The target is a DUF1871 domain-containing protein from Acinetobacter: MFTEENRHVSLLHAINKILIKDWDPLYIYRNPALQDEYEEYLPSLFRFICEQASETEIFEYLWWVENKVMEVKGNKTHTLKIAHLLKDLQED

The starting binder is a nanobody, numbered sequentially along its chain: QLQLVESGGGLVQAGGSLRLSCTASGSIISAGWFRQGPGKEREFVAYIFIRVGVIYYADSVKGRFTISRDNAKNTLYLQMNSLKSEDTAVYYCAAHPSGLTGVDVWGKGTRVTVSS

The two are predicted to dock like this:
């Protein structure tokens, strides 16, 4: 029980790090006041990763968020890279 | 080529209910509903990522609308309760087909009119 909670917390931290440092479609990395901007996406991404979602499924979620939620002009190559990084957090 | 066919639109009194259906001709990863009211831009209503089961709603419809699916019929539903005049719009189904990255397919829409 407590070991599982530590694994979940570690995974959430790893996801958030990727969102801020690598994904960052709103360019908030250098603004200390906005470091919680992507926290609303953590529960969904956590679920995708724990349910062994494919890289394509992760990409489509990120792409949907960029284009429909954030309404920013996305870069498919970049978003695919982020999906790959998130996919790599899954256990074999 | 994936095709989406919406149905279930019609005229309903305020406070009433309707259920919209969207039948897909092929395999989809994610799908949802969008709407366009008179003189307005198309707006997001509800969306589902099918295998994982992640669902989103626009704030304006939370608690009133429910998205669901029937895998056997390859059909997506939108249950609309407590309808208001501002819900009057053409409702579109949109989906992302399996095997294609970043491609959205849209239905032709179904009209919902809510009378006061």
């Amino acid at each position: 029980m407590f070991t599982e909670e530590n694994r979940h917390v570690s995974l959430l931290h790893a996801i958030n790090k990727i969102l801020i440092k690598d994904w960052d479609p709103l360019y908030i990395y250098r603004n200390p006041a906005l470091q919680d901007e992507y926290e609303e996406y953590l529960p969904s991404l956590f679920r995708f990763i724990c349910e062994q979602a494919s890289e394509t499924e992760i990409f489509e979620y990120l792409w949907w968020v960029e284009n429909k939620v954030m309404e920013v002009k996305g870069n498919k190559t970049h978003t695919l890279k982020i999906a790959h990084l998130l996919k790599d957090l899954q256990e074999d | 080529q994936l095709q989406l066919v919406e149905s279930g639109g019609g005229l309903v009194q305020a406070g009433g209910s309707l259920r919209l259906s969207c039948t897909a001709s092929g395999s989809i990863i994610s799908a949802g509903w969008f709407r366009q009211g008179p003189g307005k831009e198309r707006e997001f209503v509800a969306y589902i990522f099918i295998r994982v089961g992640v669902i989103y709603y626009a704030d304006s419809v939370k608690g009133r609308f429910t998205i669901s699916r029937d895998n056997a019929k390859n059909t997506l539903y939108l249950q609309m309760n407590s309808l208001k005049s501002e819900d009057t719009a053409v409702y579109y189904c949109a989906a992302h087909p399996s095997g294609l990255t970043g491609v959205d397919v849209w239905g032709k829409g179904t009209r919902v009119t809510v009378s006061s």

All structures and changes in binding described here are computed predictions, not measurements.

## Round 1: V54Y

Val54, in the binder's CDR2 loop, rests against Ser44 and Phe48 on a target helix. Replacing it with tyrosine is predicted to diminish binding. No reliable pose emerges, so the reason is an inference: a spot that suits a compact valine may accommodate a long aromatic side chain poorly. The starting design stays.

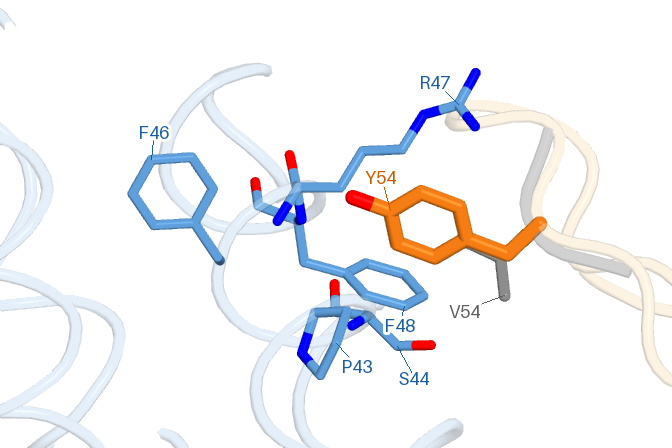
V54Y laid onto the earlier pose, with the old side chain in gray, the new one in orange and target residues, including Ser44, Arg47 and Phe48, in blue. Throughout, dashed lines are the polar contacts of just the one model drawn; a bond that most other predictions lack is treated as absent in the text.

## Round 2: R51S

The binder's Arg51 lies along target Glu57, forms a salt bridge with it, and hydrogen bonds to the backbone of target Glu51 and Gln52. Serine here is predicted to diminish binding. The variant cannot be placed with confidence, but serine is uncharged and probably too short to reach those partners. Arg51 is kept.

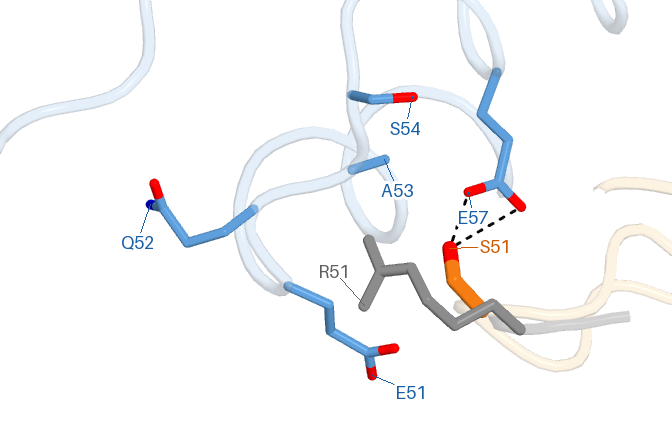
R51S beside target Glu51, Gln52 and Glu57.

## Round 3: F49S

Serine replaces the binder's Phe49, which sits among the target aromatics Phe48, Tyr61 and Trp64. Predicted binding is about the same, and Phe49 stays.

Ser49 touches only Phe48, and binder Tyr56 loses its hold on target Ser44 and Tyr61. Meanwhile, binder Phe34, Tyr47 and Tyr56 gain contacts with target Trp64, Tyr61 and Val69, respectively. This repacking may offset the missing ring.

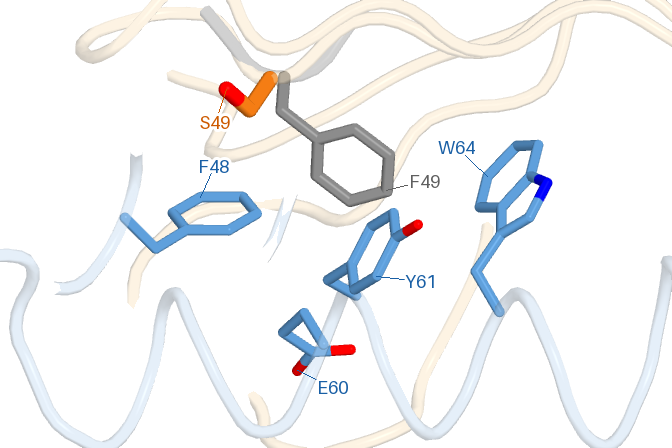
F49S among target Phe48, Tyr61 and Trp64.

## Round 4: G102R

Gly102, in the binder's CDR3 loop, hydrogen bonds through its backbone to target Glu60. The substitution to arginine is predicted to diminish binding and is dropped. There is no dependable pose to inspect. Having no side chain may be what lets glycine bring the backbone close to the target helix.

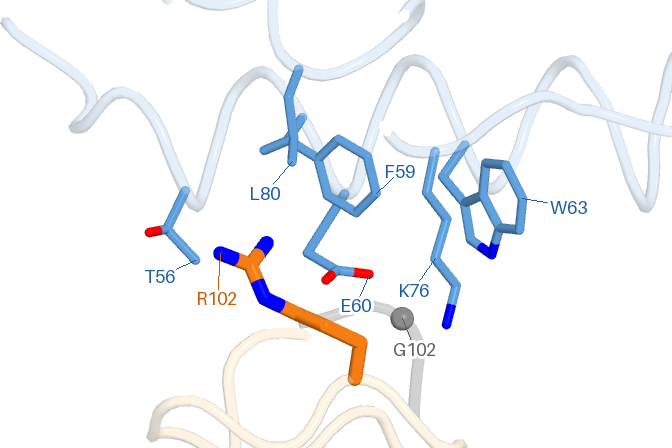
G102R laid onto the earlier pose, near target Phe59, Glu60, Trp63 and Lys76.

## Round 5: G102H

Histidine now takes the place of the same glycine, the backbone partner of target Glu60. It is predicted to diminish binding, so Gly102 remains. The pose is again uncertain. Histidine is shorter than arginine and mostly neutral, which suggests that bulk or backbone shape matters more than charge.

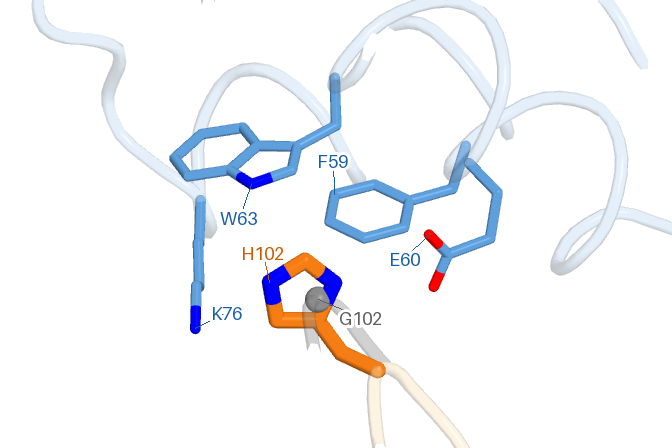
G102H near target Phe59, Glu60 and Trp63.

## Round 6: V52K

The binder's Val52 nestles against target Arg47, Phe48 and Glu51, and its backbone hydrogen bonds to Arg47. Lysine is predicted to diminish binding and is not adopted. No trustworthy pose results. A long, charged chain may be a poor replacement for valine's compact nonpolar surface, even with a glutamate nearby.

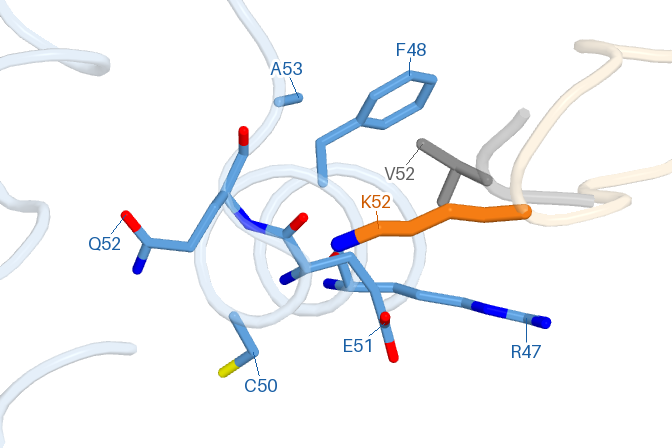
V52K laid onto the earlier pose, beside target Arg47, Phe48 and Glu51.

## Round 7: T101L

Thr101, in the binder's CDR3, touches target Phe59. Changing it to leucine is predicted to boost binding, making this the best design so far.

Leu101 keeps the Phe59 contact, reaches target Leu80 and adds a backbone hydrogen bond to target Lys76. Phe59 and Leu80 form a nonpolar patch, which leucine probably covers better than the shorter, partly polar threonine.

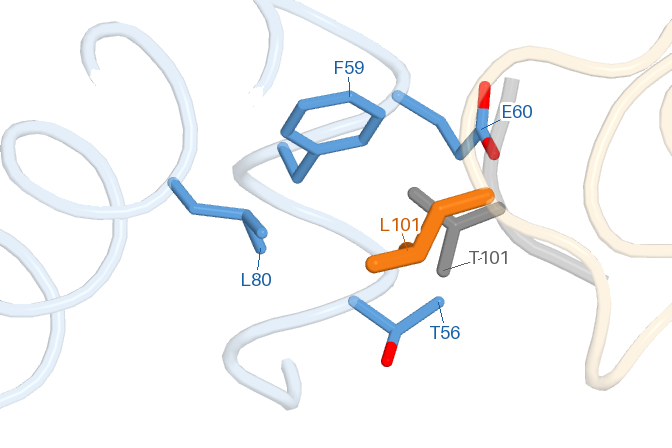
T101L with target Thr56, Phe59 and Leu80.

## Round 8: V52Y

With Leu101 in place, tyrosine replaces the binder's Val52, which contacts target Arg47, Phe48 and Glu51. The substitution is predicted to diminish binding sharply, and valine stays. Its placement is unresolved. Taken with lysine, the result suggests that larger side chains fit poorly here and may disturb the backbone bond to Arg47.

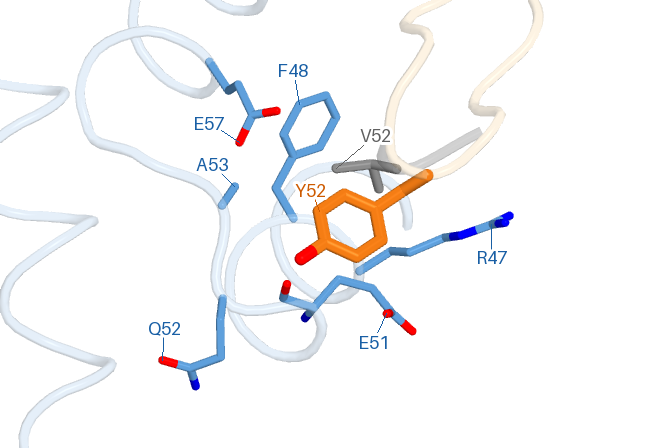
V52Y laid onto the earlier pose, near target Arg47, Phe48 and Glu51.

## Round 9: R51K

Lysine replaces the binder's Arg51, which pairs with target Glu57 and bonds to the backbone of target Glu51 and Gln52. This is predicted to diminish binding greatly, so arginine is retained.

No convincing pose is available, but positive charge alone appears insufficient. Arginine's broad, flat guanidinium group can donate hydrogen bonds to widely spaced partners, an arrangement that lysine's amine probably cannot reproduce.

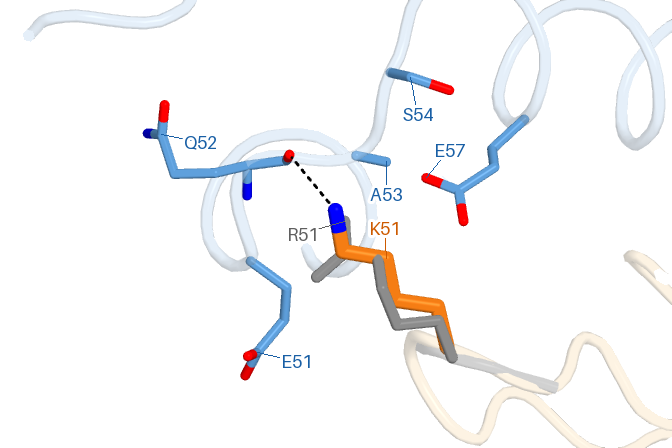
R51K beside target Glu51, Gln52 and Glu57.

## Round 10: L100F

The binder's Leu100 only grazes target Glu60. Phenylalanine leaves predicted binding essentially unchanged, and leucine stays. The ring makes equally little contact, so its extra nonpolar surface likely has nothing to bury against.

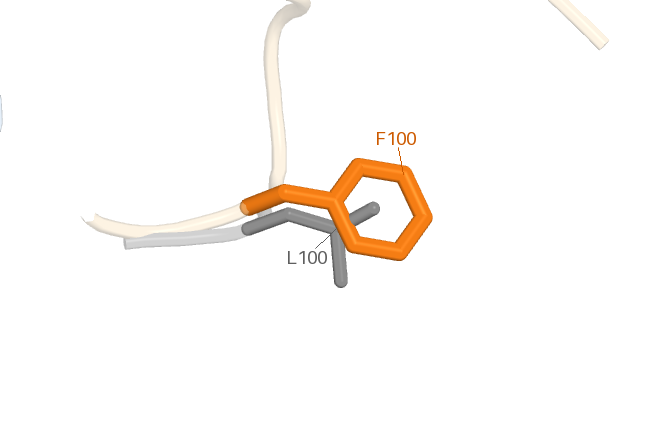
L100F, with no target residue close enough to be drawn.

## Round 11: Y56Q

Tyr56, at the end of the binder's CDR2, hydrogen bonds to target Ser44 and Tyr61 and leans on target Tyr61 and Trp64. Glutamine is predicted to boost binding greatly, and it joins Leu101 in the best design so far.

Gln56 keeps the Ser44 bond and the Trp64 contact but lets go of Tyr61, while binder Val54 gains contact with target Arg47. A slimmer side chain may let the loop settle differently, though these contacts do not explain so large a gain.

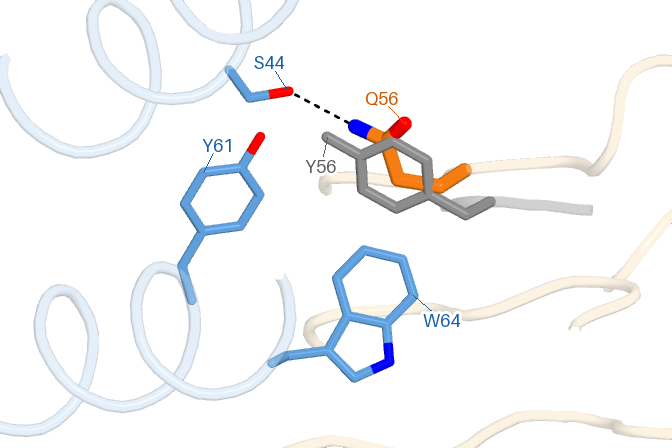
Y56Q with target Ser44, Tyr61 and Trp64.

## Round 12: L101F

In the best design so far, Leu101 touches target Thr56, Phe59 and Leu80, with a backbone hydrogen bond to target Lys76. Swapping it for phenylalanine is predicted to diminish binding, so leucine is kept.

Phe101 still meets Phe59 and Leu80 but loses Thr56 and the Lys76 bond. The patch seems to select for shape as well as nonpolar character, and a rigid ring may displace the backbone.

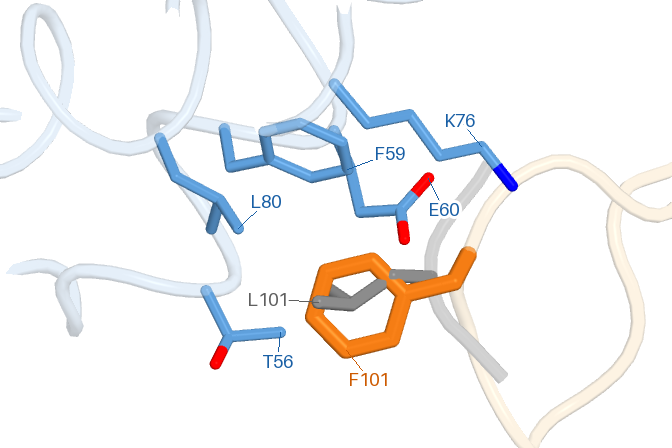
L101F among target Thr56, Phe59, Lys76 and Leu80.

## Round 13: G102K

The backbone of binder Gly102 now hydrogen bonds to target Glu60 and Trp63. Introducing lysine is predicted to diminish binding, and glycine stays.

Lys102 finds no stable partner. Binder Arg51, Gln56 and His96 lose interactions with target Glu51, Ser44 and Glu60, respectively. New contacts with target Tyr61 and Val69 apparently fail to compensate. Such scattered changes suggest that a side chain here shifts how the whole binder sits.

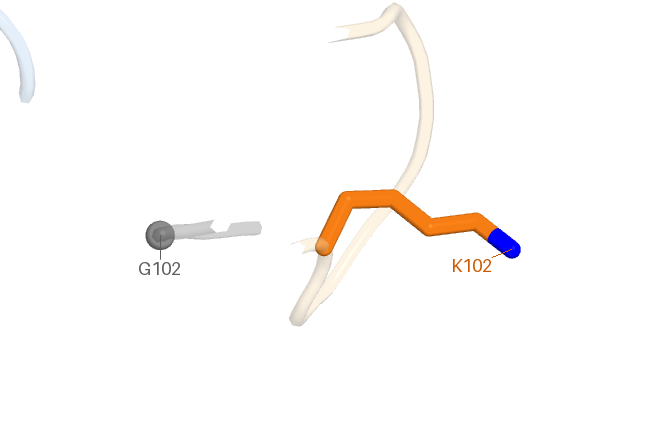
G102K with the old binder laid onto the new pose, and no target residue close enough to be drawn.

## Round 14: L100D

Aspartate puts a negative charge in place of binder Leu100, which just brushes target Glu60. Predicted binding holds steady, and Leu100 remains. Asp100 is just as peripheral. Tolerance of both an aromatic ring and an acid suggests that this side chain contributes little to the interface.

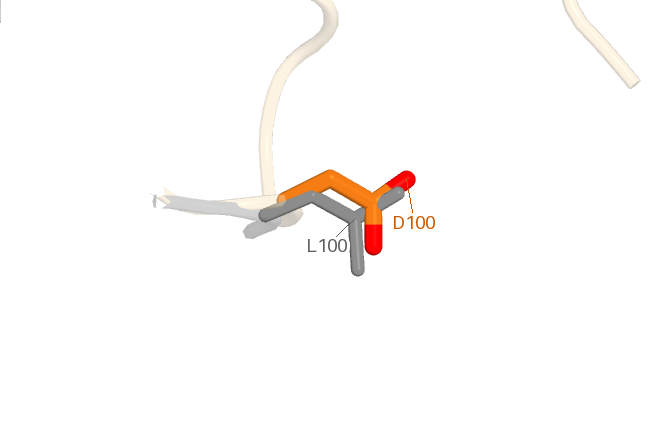
L100D, with no target residue near enough to show.

## Round 15: D104E

Asp104, late in the binder's CDR3, forms a salt bridge with target Lys68. Lengthening it to glutamate is predicted to boost binding, and the substitution is carried forward with Gln56 and Leu101.

Glu104 keeps the salt bridge, while binder Ile29 gains contacts with target Thr56 and Glu57. The extra methylene may give the charge pair enough slack for the binder to sit closer elsewhere.

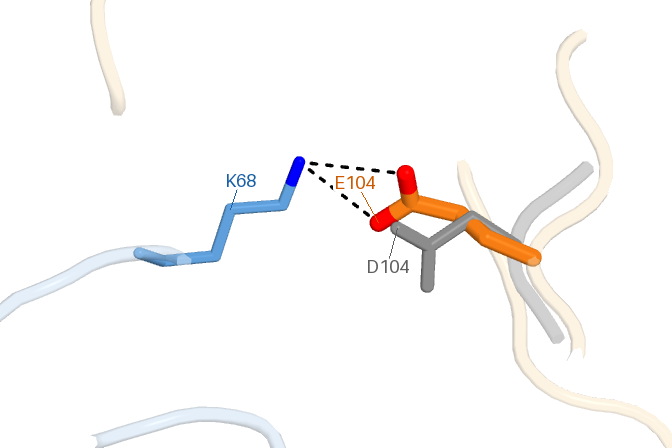
D104E beside target Lys68.

## Round 16: Q56Y

Binder Gln56, which bonds to target Ser44 and touches target Trp64, is changed back to tyrosine. Predicted binding is about level, so Gln56 stays.

Tyr56 recovers its hydrogen bond and packing with target Tyr61, and binder Val54 loses target Arg47. The contacts of round 11 are reversed without a matching penalty. The value of glutamine may depend on the rest of the design, which now includes Glu104, but the contacts do not settle this.

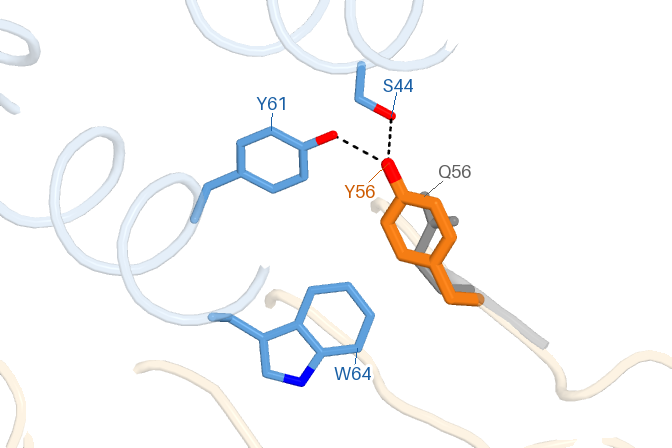
Q56Y with target Ser44, Tyr61 and Trp64.

## Round 17: V54Y

Binder Val54 now contacts target Ser44, Arg47 and Phe48. Tyrosine, tried in this newer background, is predicted to diminish binding and is set aside.

Tyr54 trades Arg47 for target Tyr61, and the backbone of binder Gly53 bonds to Arg47. However, binder Arg51 loses its bond to target Glu51, and binder Gln56 its bond to target Ser44. Making room for the ring seems to cost the neighbors their polar contacts.

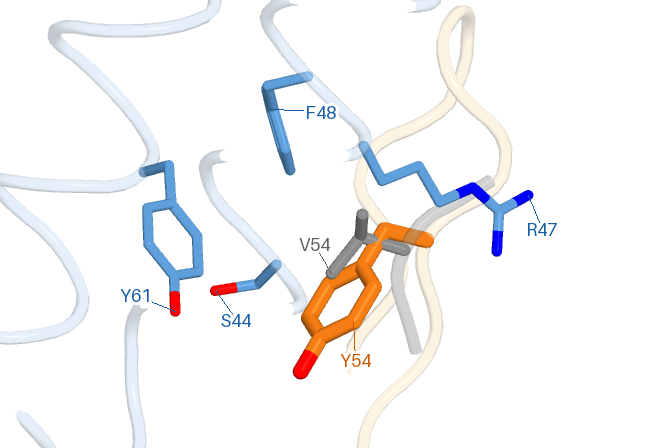
V54Y among target Ser44, Arg47, Phe48 and Tyr61.

## Round 18: I29H

Ile29, in the binder's CDR1, lies across target Thr56, Glu57 and Glu60. A histidine here is predicted to diminish binding, so isoleucine remains.

His29 keeps only Glu60. Binder Arg51 and Gln56 lose hydrogen bonds to target Gln52 and Ser44, and binder His96 no longer packs against Glu60. Even acidic residues have nonpolar stems, and isoleucine probably fits these better than a flat, polar ring.

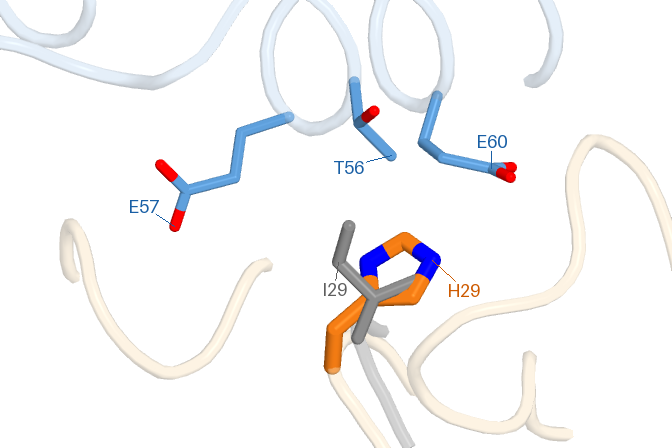
I29H beside target Thr56, Glu57 and Glu60.

## Round 19: G102Y

Tyrosine replaces binder Gly102, whose backbone bonds to target Glu60. The change is predicted to diminish binding severely and is not kept.

Tyr102 reaches target Phe59 and Lys76, but the Glu60 bond disappears. Binder Ile29 also loses target Thr56 and Glu57, and binder Arg51 its bond to target Gln52. The ring may prop the surfaces apart, consistent with the cost of every side chain tried here.

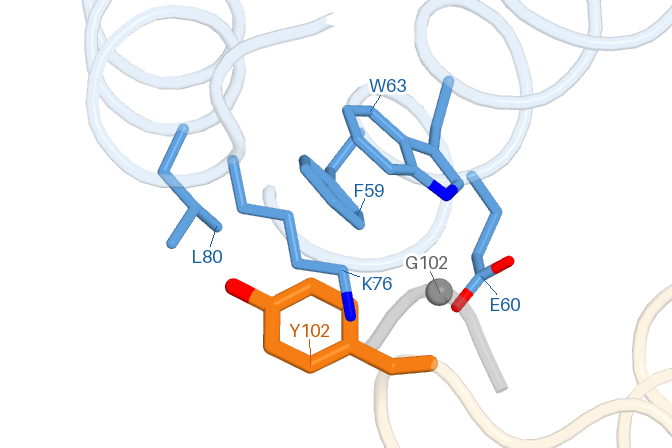
G102Y near target Phe59, Glu60, Trp63 and Lys76.

## The resulting design

The best design overall carries Y56Q, T101L and D104E, and is predicted to bind far better than the start: QLQLVESGGGLVQAGGSLRLSCTASGSIISAGWFRQGPGKEREFVAYIFIRVGVIQYADSVKGRFTISRDNAKNTLYLQMNSLKSEDTAVYYCAAHPSGLLGVEVWGKGTRVTVSS

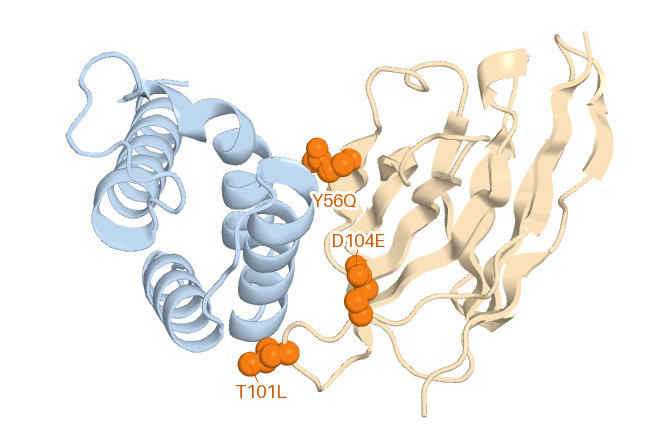
The whole final complex, with the target in pale blue, the binder in pale orange and the side chains changed by Y56Q, T101L and D104E as orange spheres.

## What this target wants

In the binder's CDR2, the predictions favor arginine at 51 to engage target Glu57 and the nearby backbone, and compact valines at 52 and 54 against target Arg47 and Phe48. Binder position 56 suits a side chain that bonds to target Ser44 while touching Trp64, with glutamine ahead of tyrosine in only one background. Binder Phe44, Tyr47 and Phe49 also surround target Trp64, although Phe49 can give way to serine and the others are untested.

In CDR3, the predictions favor leucine at 101 on the target's Phe59 and Leu80 patch, glycine at 102 to bond to target Glu60 alongside binder His96, and glutamate at 104 opposite target Lys68. Binder position 100 is permissive. In CDR1, isoleucine is preferred to histidine at 29.

The predictions argue against a side chain at binder position 102, larger residues at 52 or 54, phenylalanine at 101, and treating lysine as equivalent to Arg51. Added bulk tends to fare poorly on this surface when it comes at the expense of existing hydrogen bonds.